The target is a bacteriophage head-tail adaptor from Eubacteriales.

Target sequence: MDRSEIAVLIGKTYKEDAIGQRIASETKREVFCSIGSISGSEKLEAGRNGITAEYKLSMFQPDYQGEEIVEIAGRRYAVYRTYQARNDTMELYLEVKAGA

Starting antibody Fv, with each chain numbered sequentially: VH: DVQLQESGPSLVKPSQTLSLTCSVTGDSITTRIWSWIRKFPGNRLEYMGYVDTRGKTYYNPSLKSRISITRDTSKNQYYLDLNSVTTEDTATYYCANLLGDYWGQGTLVTVSA VL: DIVLTQSPATLSVTPGNSVSLSCRASQSVSIYLHWYQQKSHESPRLLIKFATQRLSGIPSRFSGSGSGTDFTLSINSVETEDFGMYFCQQLSSRPYTFGGGTKLEIK

Predicted structure:
Amino acid sequence: MDRSEIAVLIGKTYKEDAIGQRIASETKREVFCSIGSISGSEKLEAGRNGITAEYKLSMFQPDYQGEEIVEIAGRRYAVYRTYQARNDTMELYLEVKAGA
Amino acid sequence: DVQLQESGPSLVKPSQTLSLTCSVTGDSITTRIWSWIRKFPGNRLEYMGYVDTRGKTYYNPSLKSRISITRDTSKNQYYLDLNSVTTEDTATYYCANLLGDYWGQGTLVTVSA
Amino acid sequence: DIVLTQSPATLSVTPGNSVSLSCRASQSVSIYLHWYQQKSHESPRLLIKFATQRLSGIPSRFSGSGSGTDFTLSINSVETEDFGMYFCQQLSSRPYTFGGGTKLEIK
């Protein structure tokens, strides 16, 4: 699989400020990936759950750390499900979120 | 928050190896794809290559037999080695992430006898 | 290699006027084109990513347009701090080549 496209995985970390409050901040991790179409059956199943499936992203599975937001060409998508495929591949199934 | 800084010699003799270090602060170097880019006199920019989050590299074919990019995750640094330099390798060398939102300040390397 | 041709090479403008800078690719790069500003003795500064997306902190007078092979950076009402070099870079195909640049200078 040629993983020549670039995505940014968006995660969260928490740290305490000077008075002990937890403050969330984003982490960003760049990965090579491939971007593909969603199958018709996947689109229908996601639609039954109110999800507008947009892309399937395939990446090297050990690089994935469970991030729930992915940025592709500057636009953010939510990961609505994942699938660990063969050959060290993680598939992320992506929907468009409002305000992305 | 992420900051990059190039370091290394400013003068290198022909036929020697040009060796530069990029020091990264504000994030782990394992989270991004890191590039070397150089700017020749006359404002021509050349993309030299990258090292990715797994330590795999890409080198511009124009430099492939001469270039090496490595990293040391414990020091949060990545490196450029360019072998067998000539005066045509005189340039300002930049480290940057692949997507281009973070750049070092640049370091001028002059190749002369 | 994908060649990016920037024109004009030099653009002289009086502050307050608007300009457009061109970048043309030798083959389609889709939307994978970035615009940078570089002032004397500074590193490049990313202004526009993916053809049209202005980075946070970049003044709204900067805008990008185009896709495929023809791209434009527009600067409405040029300010004195805008003078310097402008480069495009494609991220469609390795090596990720740069254009030859446009120098924006005071008229």
């Amino acid at each position: 699989m040629d993983r020549s496209e670039i995505a940014v995985l968006i995660g969260k970390t928490y740290k305490e400020d000077a008075i002990g409050q937890r403050i969330a901040s984003e982490t960003k991790r760049e990965v090579f990936c491939s971007i593909g179409s969603i199958s018709g059956s996947e689109k229908l199943e996601a639609g039954r759950n109110g999800i507008t499936a947009e892309y399937k992203l395939s990446m090297f599975q050990p690089d994935y750390q469970g991030e729930e937001i992915v940025e592709i060409a500057g636009r953010r998508y939510a990961v609505y499900r994942t699938y660990q495929a063969r050959n060290d591949t993680m598939e992320l199934y992506l929907e468009v979120k409002a305000g992305a | 928050d992420v900051q990059l800084q190039e370091s290394g010699p400013s003068l290198v003799k022909p036929s020697q190896t040009l060796s530069l270090t990029c020091s990264v602060t504000g994030d782990s170097i394992t989270t991004r794809i890191w590039s070397w880019i150089r700017k020749f006199p006359g404002n021509r920019l050349e993309y030299m290559g990258y090292v990715d989050t797994r330590g795999k590299t890409y080198y511009n074919p124009s430099l492939k037999s001469r270039i090496s990019i490595t990293r040391d995750t414990s020091k949060n640094q990545y490196y450029l080695d360019l072998n067998s330099v000539t005066t045509e390798d005189t340039a300002t060398y930049y480290c940057a992430n692949l997507l281009g939102d973070y750049w070092g300040q640049g370091t001028l390397v002059t190749v002369s006898a | 290699d994908i060649v990016l041709t920037q024109s004009p090479a030099t653009l002289s403008v009086t502050p307050g006027n608007s300009v457009s800078l061109s970048c043309r690719a030798s083959q389609s790069v889709s939307i994978y084109l970035h615009w940078y500003q570089q002032k004397s003795h500074e590193s490049p500064r990313l202004l526009i990513k993916f053809a049209t997306q202005r980075l946070s902190g970049i003044p709204s007078r900067f805008s990008g347009s185009g896709s495929g092979t023809d791209f434009t950076l527009s600067i409405n009402s040029v300010e004195t701090e805008d003078f310097g070099m402008y480069f495009c870079q494609q991220l469609s195909s390795r090596p990720y080549t740069f254009g030859g640049g446009t120098k924006l200078e005071i008229k």

All structures and changes in binding described here are computational predictions, and none has been checked by experiment.

## Trial 1: heavy-chain Ile33Glu

Heavy-chain Ile33Glu, in CDR-H1, greatly reduces predicted binding relative to the starting design, which is the first reference. Ile33 lies against Glu30 and Phe32 on a target strand, and its backbone forms a hydrogen bond to Glu30. The variant cannot be placed on the target with confidence, so its contacts are unknown. A carboxylate here would plausibly repel target Glu30 and make a poor partner for the aromatic ring.

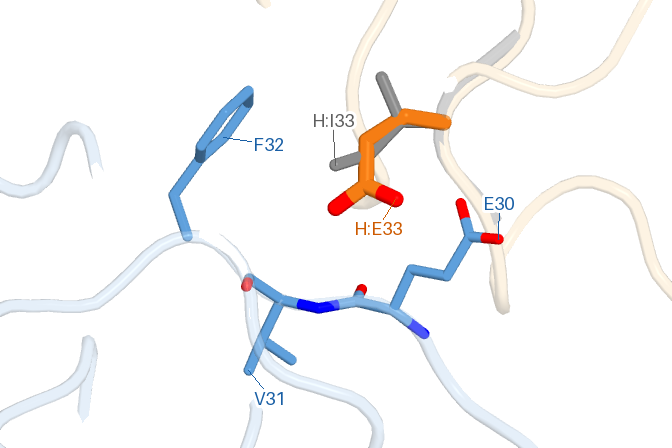
Heavy-chain Ile33Glu overlaid on the earlier design's pose near target Glu30, Val31 and Phe32, with the old side chain in gray, the new one in orange and target residues in blue. Dashes in these pictures mark polar contacts in a single prediction; the text goes by what most predictions agree on, which may be fewer bonds.

## Trial 2: heavy-chain Asn97Asp

With heavy-chain Asn97Asp, in CDR-H3, the design comes out far behind in the prediction. Asn97 forms a hydrogen bond to target Glu30, whereas the variant yields no reliable model of the complex. Aspartate keeps the shape but exchanges a hydrogen-bond donor for a negative charge. That is probably costly beside Glu30, which already has the acidic heavy-chain Asp101 nearby.

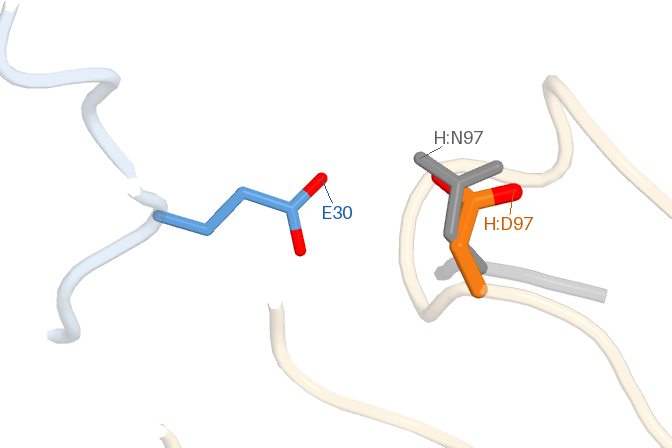
Heavy-chain Asn97Asp with target Glu30.

## Trial 3: heavy-chain Ile33Ser

Heavy-chain Ile33Ser sharply reduces predicted binding, and the position of the antibody on the target is again uncertain. Serine adds no charge, so repulsion cannot explain both results at this position. Serine and glutamate each remove the branched hydrocarbon that covers target Glu30 and Phe32, which suggests that this nonpolar contact is important.

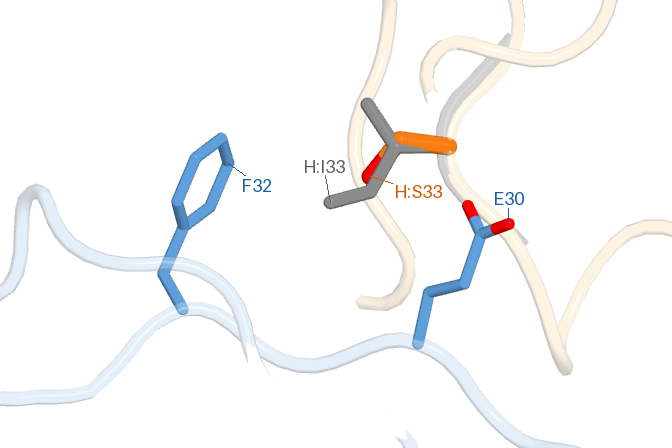
Heavy-chain Ile33Ser overlaid on the earlier design's pose, with target Glu30 and Phe32.

## Trial 4: heavy-chain Leu98Asn

Predicted binding is strongly reduced by heavy-chain Leu98Asn, in CDR-H3. Leu98 touches target Ile6 and Phe32, two hydrophobic strand residues, and no dependable pose emerges for the variant. Asparagine is close to leucine in size, but its amide would likely give up contact with water without finding a polar partner on these side chains.

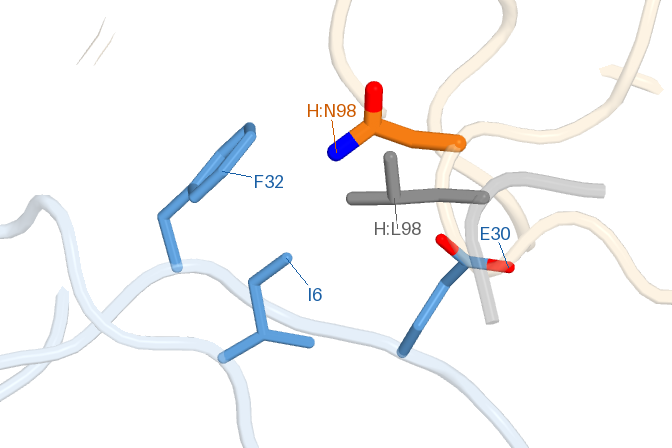
Heavy-chain Leu98Asn with target Ile6, Glu30 and Phe32.

## Trial 5: heavy-chain Leu98Val

Heavy-chain Leu98Val greatly improves predicted binding, and the variant becomes the reference. Valine keeps the contact with target Ile6 but no longer reaches Phe32, so the contacts alone do not explain the gain. One possibility is that a shorter, beta-branched side chain fits with less strain while preserving the nonpolar character that asparagine lacks.

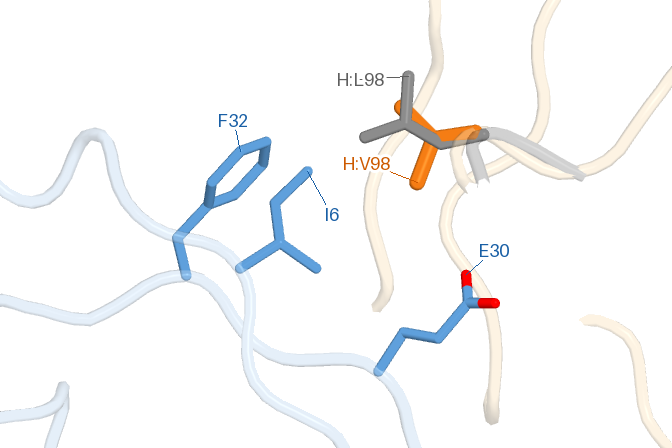
Heavy-chain Leu98Val with target Ile6, Glu30 and Phe32.

## Trial 6: heavy-chain Leu99Phe

Heavy-chain Leu99Phe, at the next position in CDR-H3, falls far behind the reference in the prediction. Leucine rests against target Ile6 and Glu30, and phenylalanine touches both as well as Val8. The added contact evidently does not help. The rigid ring may be too bulky to let the surrounding loop settle against the target strands.

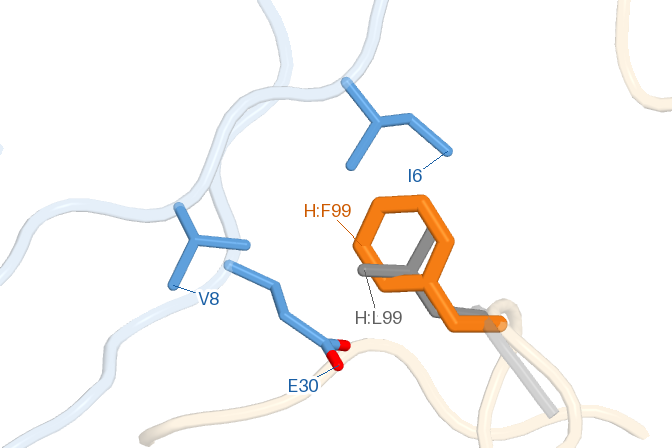
Heavy-chain Leu99Phe with target Ile6, Val8 and Glu30.

## Trial 7: heavy-chain Arg54Tyr + light-chain Ile31Trp

Together, heavy-chain Arg54Tyr + light-chain Ile31Trp reduce predicted binding by a wide margin. In CDR-H2, Arg54 lies against target Phe60 and the helix residue Asp63, forming a salt bridge with the latter. Tyrosine touches both but loses the charge pairing, while heavy-chain Thr53 gains a hydrogen bond to Asp63. In CDR-L1, tryptophan turns a marginal contact with target Ala73 into a fuller one. The lost salt bridge and the added bulk are both possible causes, and this trial cannot separate them.

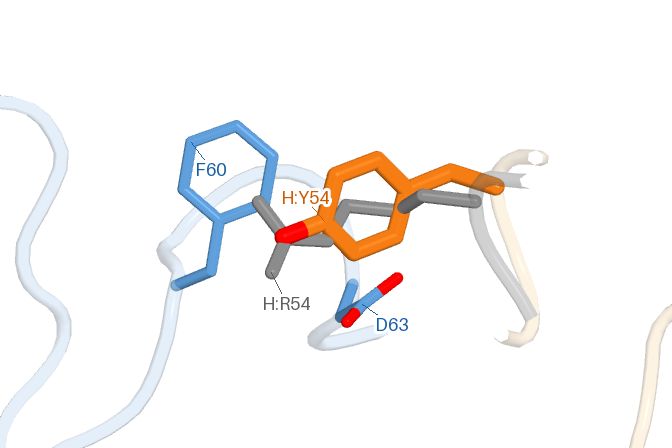
Heavy-chain Arg54Tyr with target Phe60 and Asp63.

## Trial 8: heavy-chain Thr53Tyr

Predicted binding is essentially unchanged by heavy-chain Thr53Tyr, in CDR-H2, and the mutation is not kept. Threonine only grazes target Glu30 and Asp63. Tyrosine lies against Glu30, Val31, Phe32 and Asp63 and forms a hydrogen bond to the Phe32 backbone. The position accepts a large ring, but the contacts do not reveal why it brings no benefit.

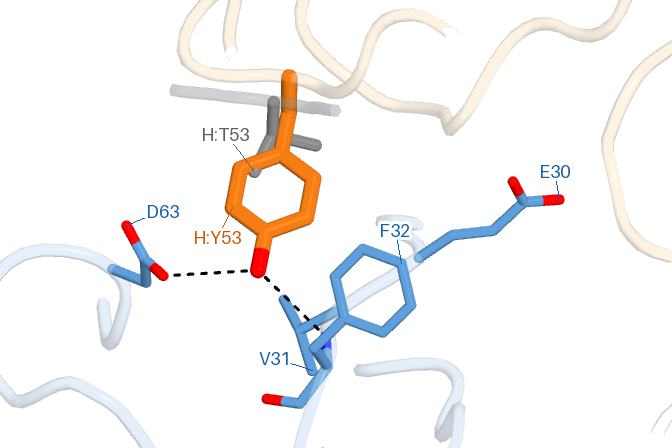
Heavy-chain Thr53Tyr with target Glu30, Val31, Phe32 and Asp63.

## Trial 9: heavy-chain Arg32Thr + light-chain Tyr32Leu

The pair heavy-chain Arg32Thr + light-chain Tyr32Leu comes out far behind in the prediction. In CDR-H1, threonine still touches target Glu30 but cannot reproduce the arginine's salt bridge. In CDR-L1, leucine touches target Glu5, where tyrosine supplies a hydrogen bond. Each mutation thus deprives a target carboxylate of a polar partner, and either or both may account for the loss.

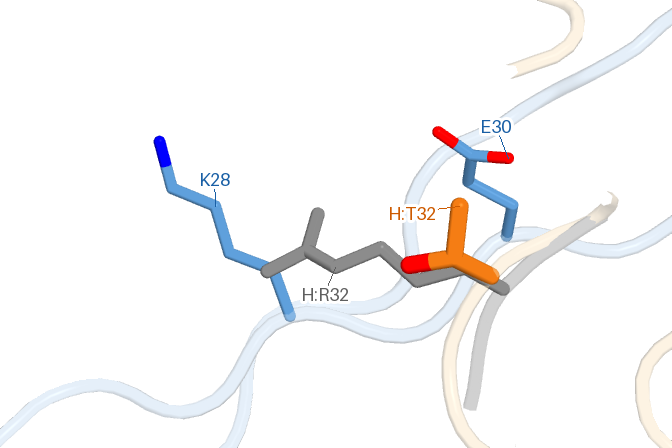
Heavy-chain Arg32Thr with target Lys28 and Glu30.

## Trial 10: light-chain Phe50Val

Light-chain Phe50Val, in CDR-L2, leaves predicted binding greatly reduced. The phenylalanine ring covers Ala73 and Gly74 in a target loop, whereas valine reaches only Ala73. A new salt bridge between light-chain Lys49 and target Glu71 does not compensate. Alanine and glycine present a shallow surface, which a broad ring probably covers better than a short, branched side chain.

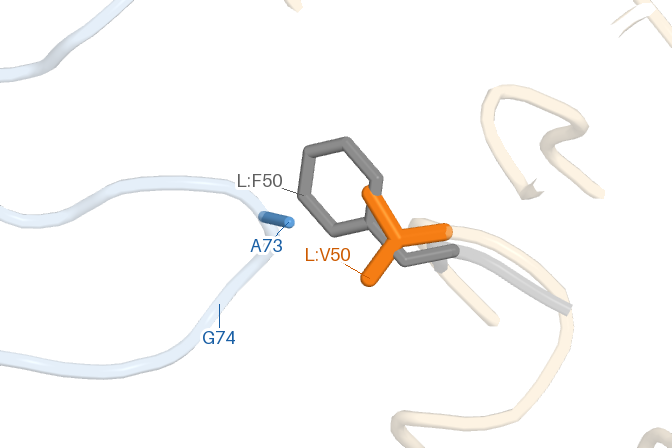
Light-chain Phe50Val with target Ala73 and Gly74.

## Trial 11: light-chain Gln53Val

Predicted binding is reduced with light-chain Gln53Val, also in CDR-L2. Glutamine forms a hydrogen bond to the backbone of target Ala73 and touches Gly74. Valine has no polar group and only brushes Ala73, which likely explains the decline. Light-chain Arg94 and Tyr96 gain backbone hydrogen bonds with target Arg3 and Ser4, respectively, without making up the difference.

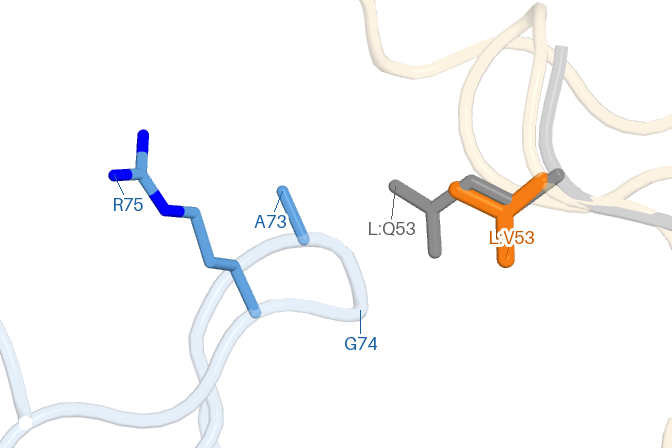
Light-chain Gln53Val with target Ala73, Gly74 and Arg75.

## Trial 12: heavy-chain Val98Thr + light-chain Gln53Thr

Heavy-chain Val98Thr + light-chain Gln53Thr comes out behind the reference in the prediction. Heavy-chain Thr98 still touches target Ile6 but brings a hydroxyl to that hydrophobic site. Light-chain Thr53 keeps the hydrogen bond to the target Ala73 backbone, yet both it and light-chain Phe50 lose contact with Gly74. Gains elsewhere, including a salt bridge from light-chain Arg94 to target Asp2, are not enough. Either the added polarity or the thinner coverage of the loop could be responsible.

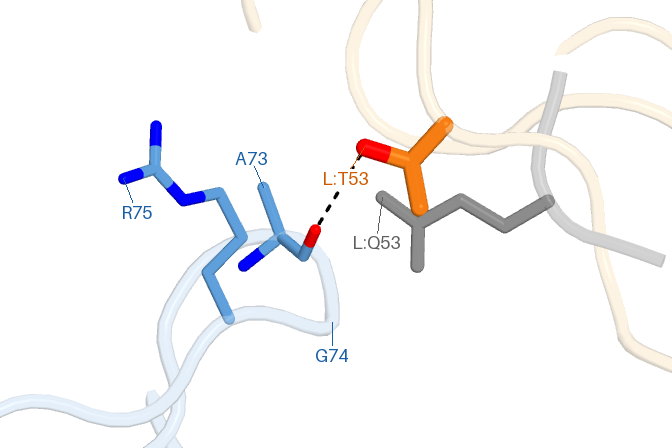
Light-chain Gln53Thr with target Ala73, Gly74 and Arg75.

## Trial 13: heavy-chain Arg32Tyr

Heavy-chain Arg32Tyr causes a large drop in predicted binding. Tyrosine stays against target Glu30 and adds a hydrogen bond to the backbone of Lys28, but the salt bridge is gone. This mutation is made alone, and it agrees with the threonine result in trial 9. Both point to a need for positive charge beside Glu30.

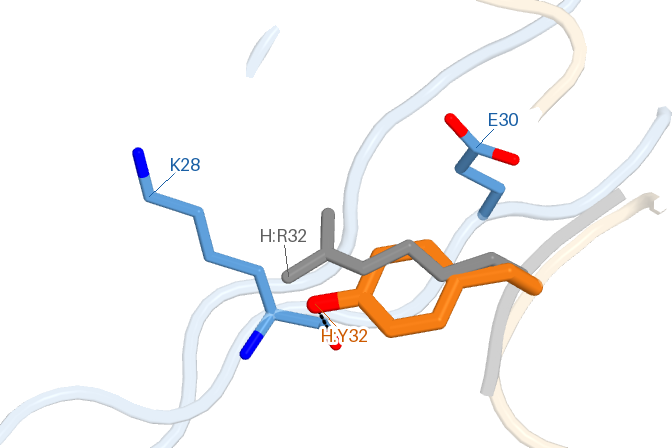
Heavy-chain Arg32Tyr with target Lys28 and Glu30.

## Trial 14: heavy-chain Thr53Ser + Val98Gly

With heavy-chain Thr53Ser + Val98Gly, predicted binding is much reduced. Serine, like threonine, makes only glancing contact with target Glu30 and Asp63. Glycine gains a backbone hydrogen bond to Glu30 but gives up the contact with target Ile6. New light-chain contacts with target Arg3, Ser4 and Glu5 do not offset the loss. An unfilled space and a more flexible CDR-H3 are the likelier explanation, although neither mutation is tested alone.

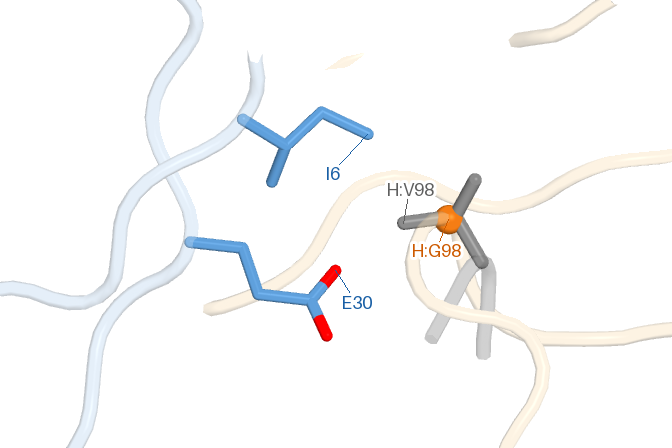
Heavy-chain Val98Gly with target Ile6 and Glu30.

## Trial 15: heavy-chain Thr31Phe + light-chain Tyr32Lys

Heavy-chain Thr31Phe + light-chain Tyr32Lys improves predicted binding, and both mutations enter the reference. In CDR-H1, phenylalanine preserves the contact with target Arg29 and the backbone-to-backbone hydrogen bond with Glu30, and its ring may offer the long arginine side chain a broader surface. In the light chain, lysine replaces a hydrogen bond to target Glu5 with a salt bridge. Both changes are chemically reasonable, but their separate contributions are unknown.

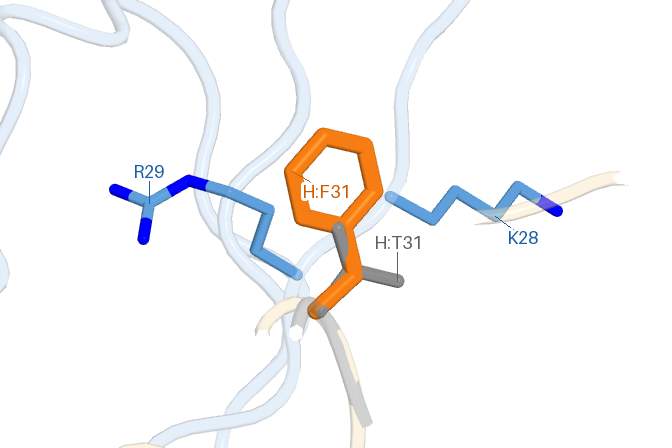
Heavy-chain Thr31Phe with target Lys28 and Arg29.

## Trial 16: heavy-chain Phe31Asp + Ile33Ser

Heavy-chain Phe31Asp + Ile33Ser falls far behind in the prediction. In the reference, Phe31 lies against target Arg29, Ile33 touches Ile6, Glu30 and Phe32, and both backbones form hydrogen bonds to Glu30. No trustworthy arrangement is found for the variant. Aspartate might pair with Arg29, but it would also sit near Glu30. Because Ile33Ser alone is strongly unfavorable in trial 3, it may suffice to explain this result, leaving the effect of aspartate unresolved.

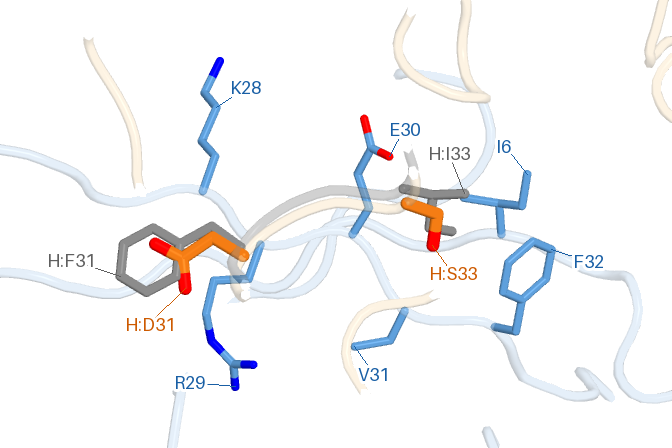
Heavy-chain Phe31Asp + Ile33Ser with target Ile6 and Lys28 through Phe32.

## Trial 17: heavy-chain Tyr50Leu

Heavy-chain Tyr50Leu, in CDR-H2, comes out ahead in the prediction and becomes the reference. Leucine touches target Phe32, as tyrosine does. Heavy-chain Ile33 exchanges its contact with target Ile6 for one with Val31, and light-chain Gln53 loses contact with Gly74. These shifts do not clearly explain the gain, though a smaller, fully nonpolar side chain may fit more comfortably against Phe32.

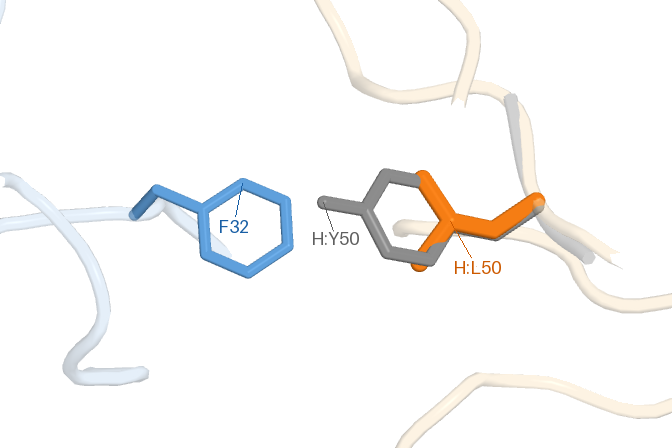
Heavy-chain Tyr50Leu with target Phe32.

## Final design and target preferences

The best design carries heavy-chain Thr31Phe + Tyr50Leu + Leu98Val and light-chain Tyr32Lys. Its interface is modelled with confidence, and its predicted binding is greatly improved over the start.

Final sequence: VH: DVQLQESGPSLVKPSQTLSLTCSVTGDSITFRIWSWIRKFPGNRLEYMGLVDTRGKTYYNPSLKSRISITRDTSKNQYYLDLNSVTTEDTATYYCANVLGDYWGQGTLVTVSA VL: DIVLTQSPATLSVTPGNSVSLSCRASQSVSIKLHWYQQKSHESPRLLIKFATQRLSGIPSRFSGSGSGTDFTLSINSVETEDFGMYFCQQLSSRPYTFGGGTKLEIK

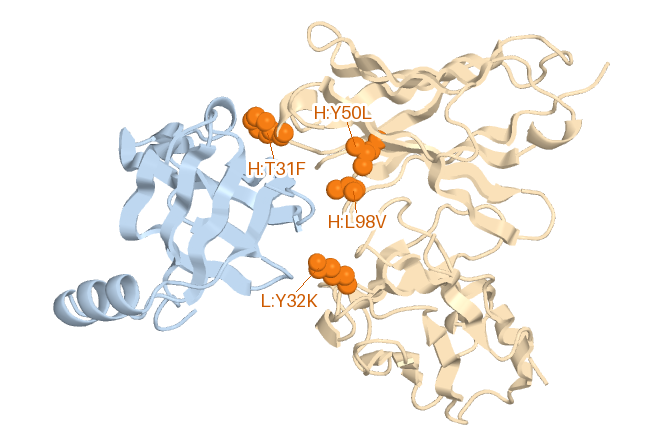
The final complex, with the target in pale blue, the antibody in pale orange and the side chains that differ from the start as orange spheres.

The predictions favor an interface centered on target Glu30, with a positive charge from heavy-chain Arg32, a neutral hydrogen-bond donor at Asn97, and backbone hydrogen bonds from heavy-chain positions 31 and 33. Around target Ile6 and Phe32, they favor moderately sized aliphatic side chains: heavy-chain Ile33, Leu50, Val98 and Leu99. At the target's Ala73–Gly74 loop, the preferred partners are the ring of light-chain Phe50 and the amide of Gln53.

Heavy-chain Phe31 against target Arg29 and light-chain Lys32 against Glu5 are supported only as a pair. Heavy-chain Arg54 remains against target Phe60 and Asp63, although its salt bridge is absent from the final model, so the need for its charge is uncertain.

The predictions disfavor new acidic groups near target Glu30, loss of the positive charge beside it, polar side chains at heavy-chain positions 33 and 98, and an aromatic ring at heavy-chain position 99. Matching size and charge to this surface appears to matter more than adding contacts.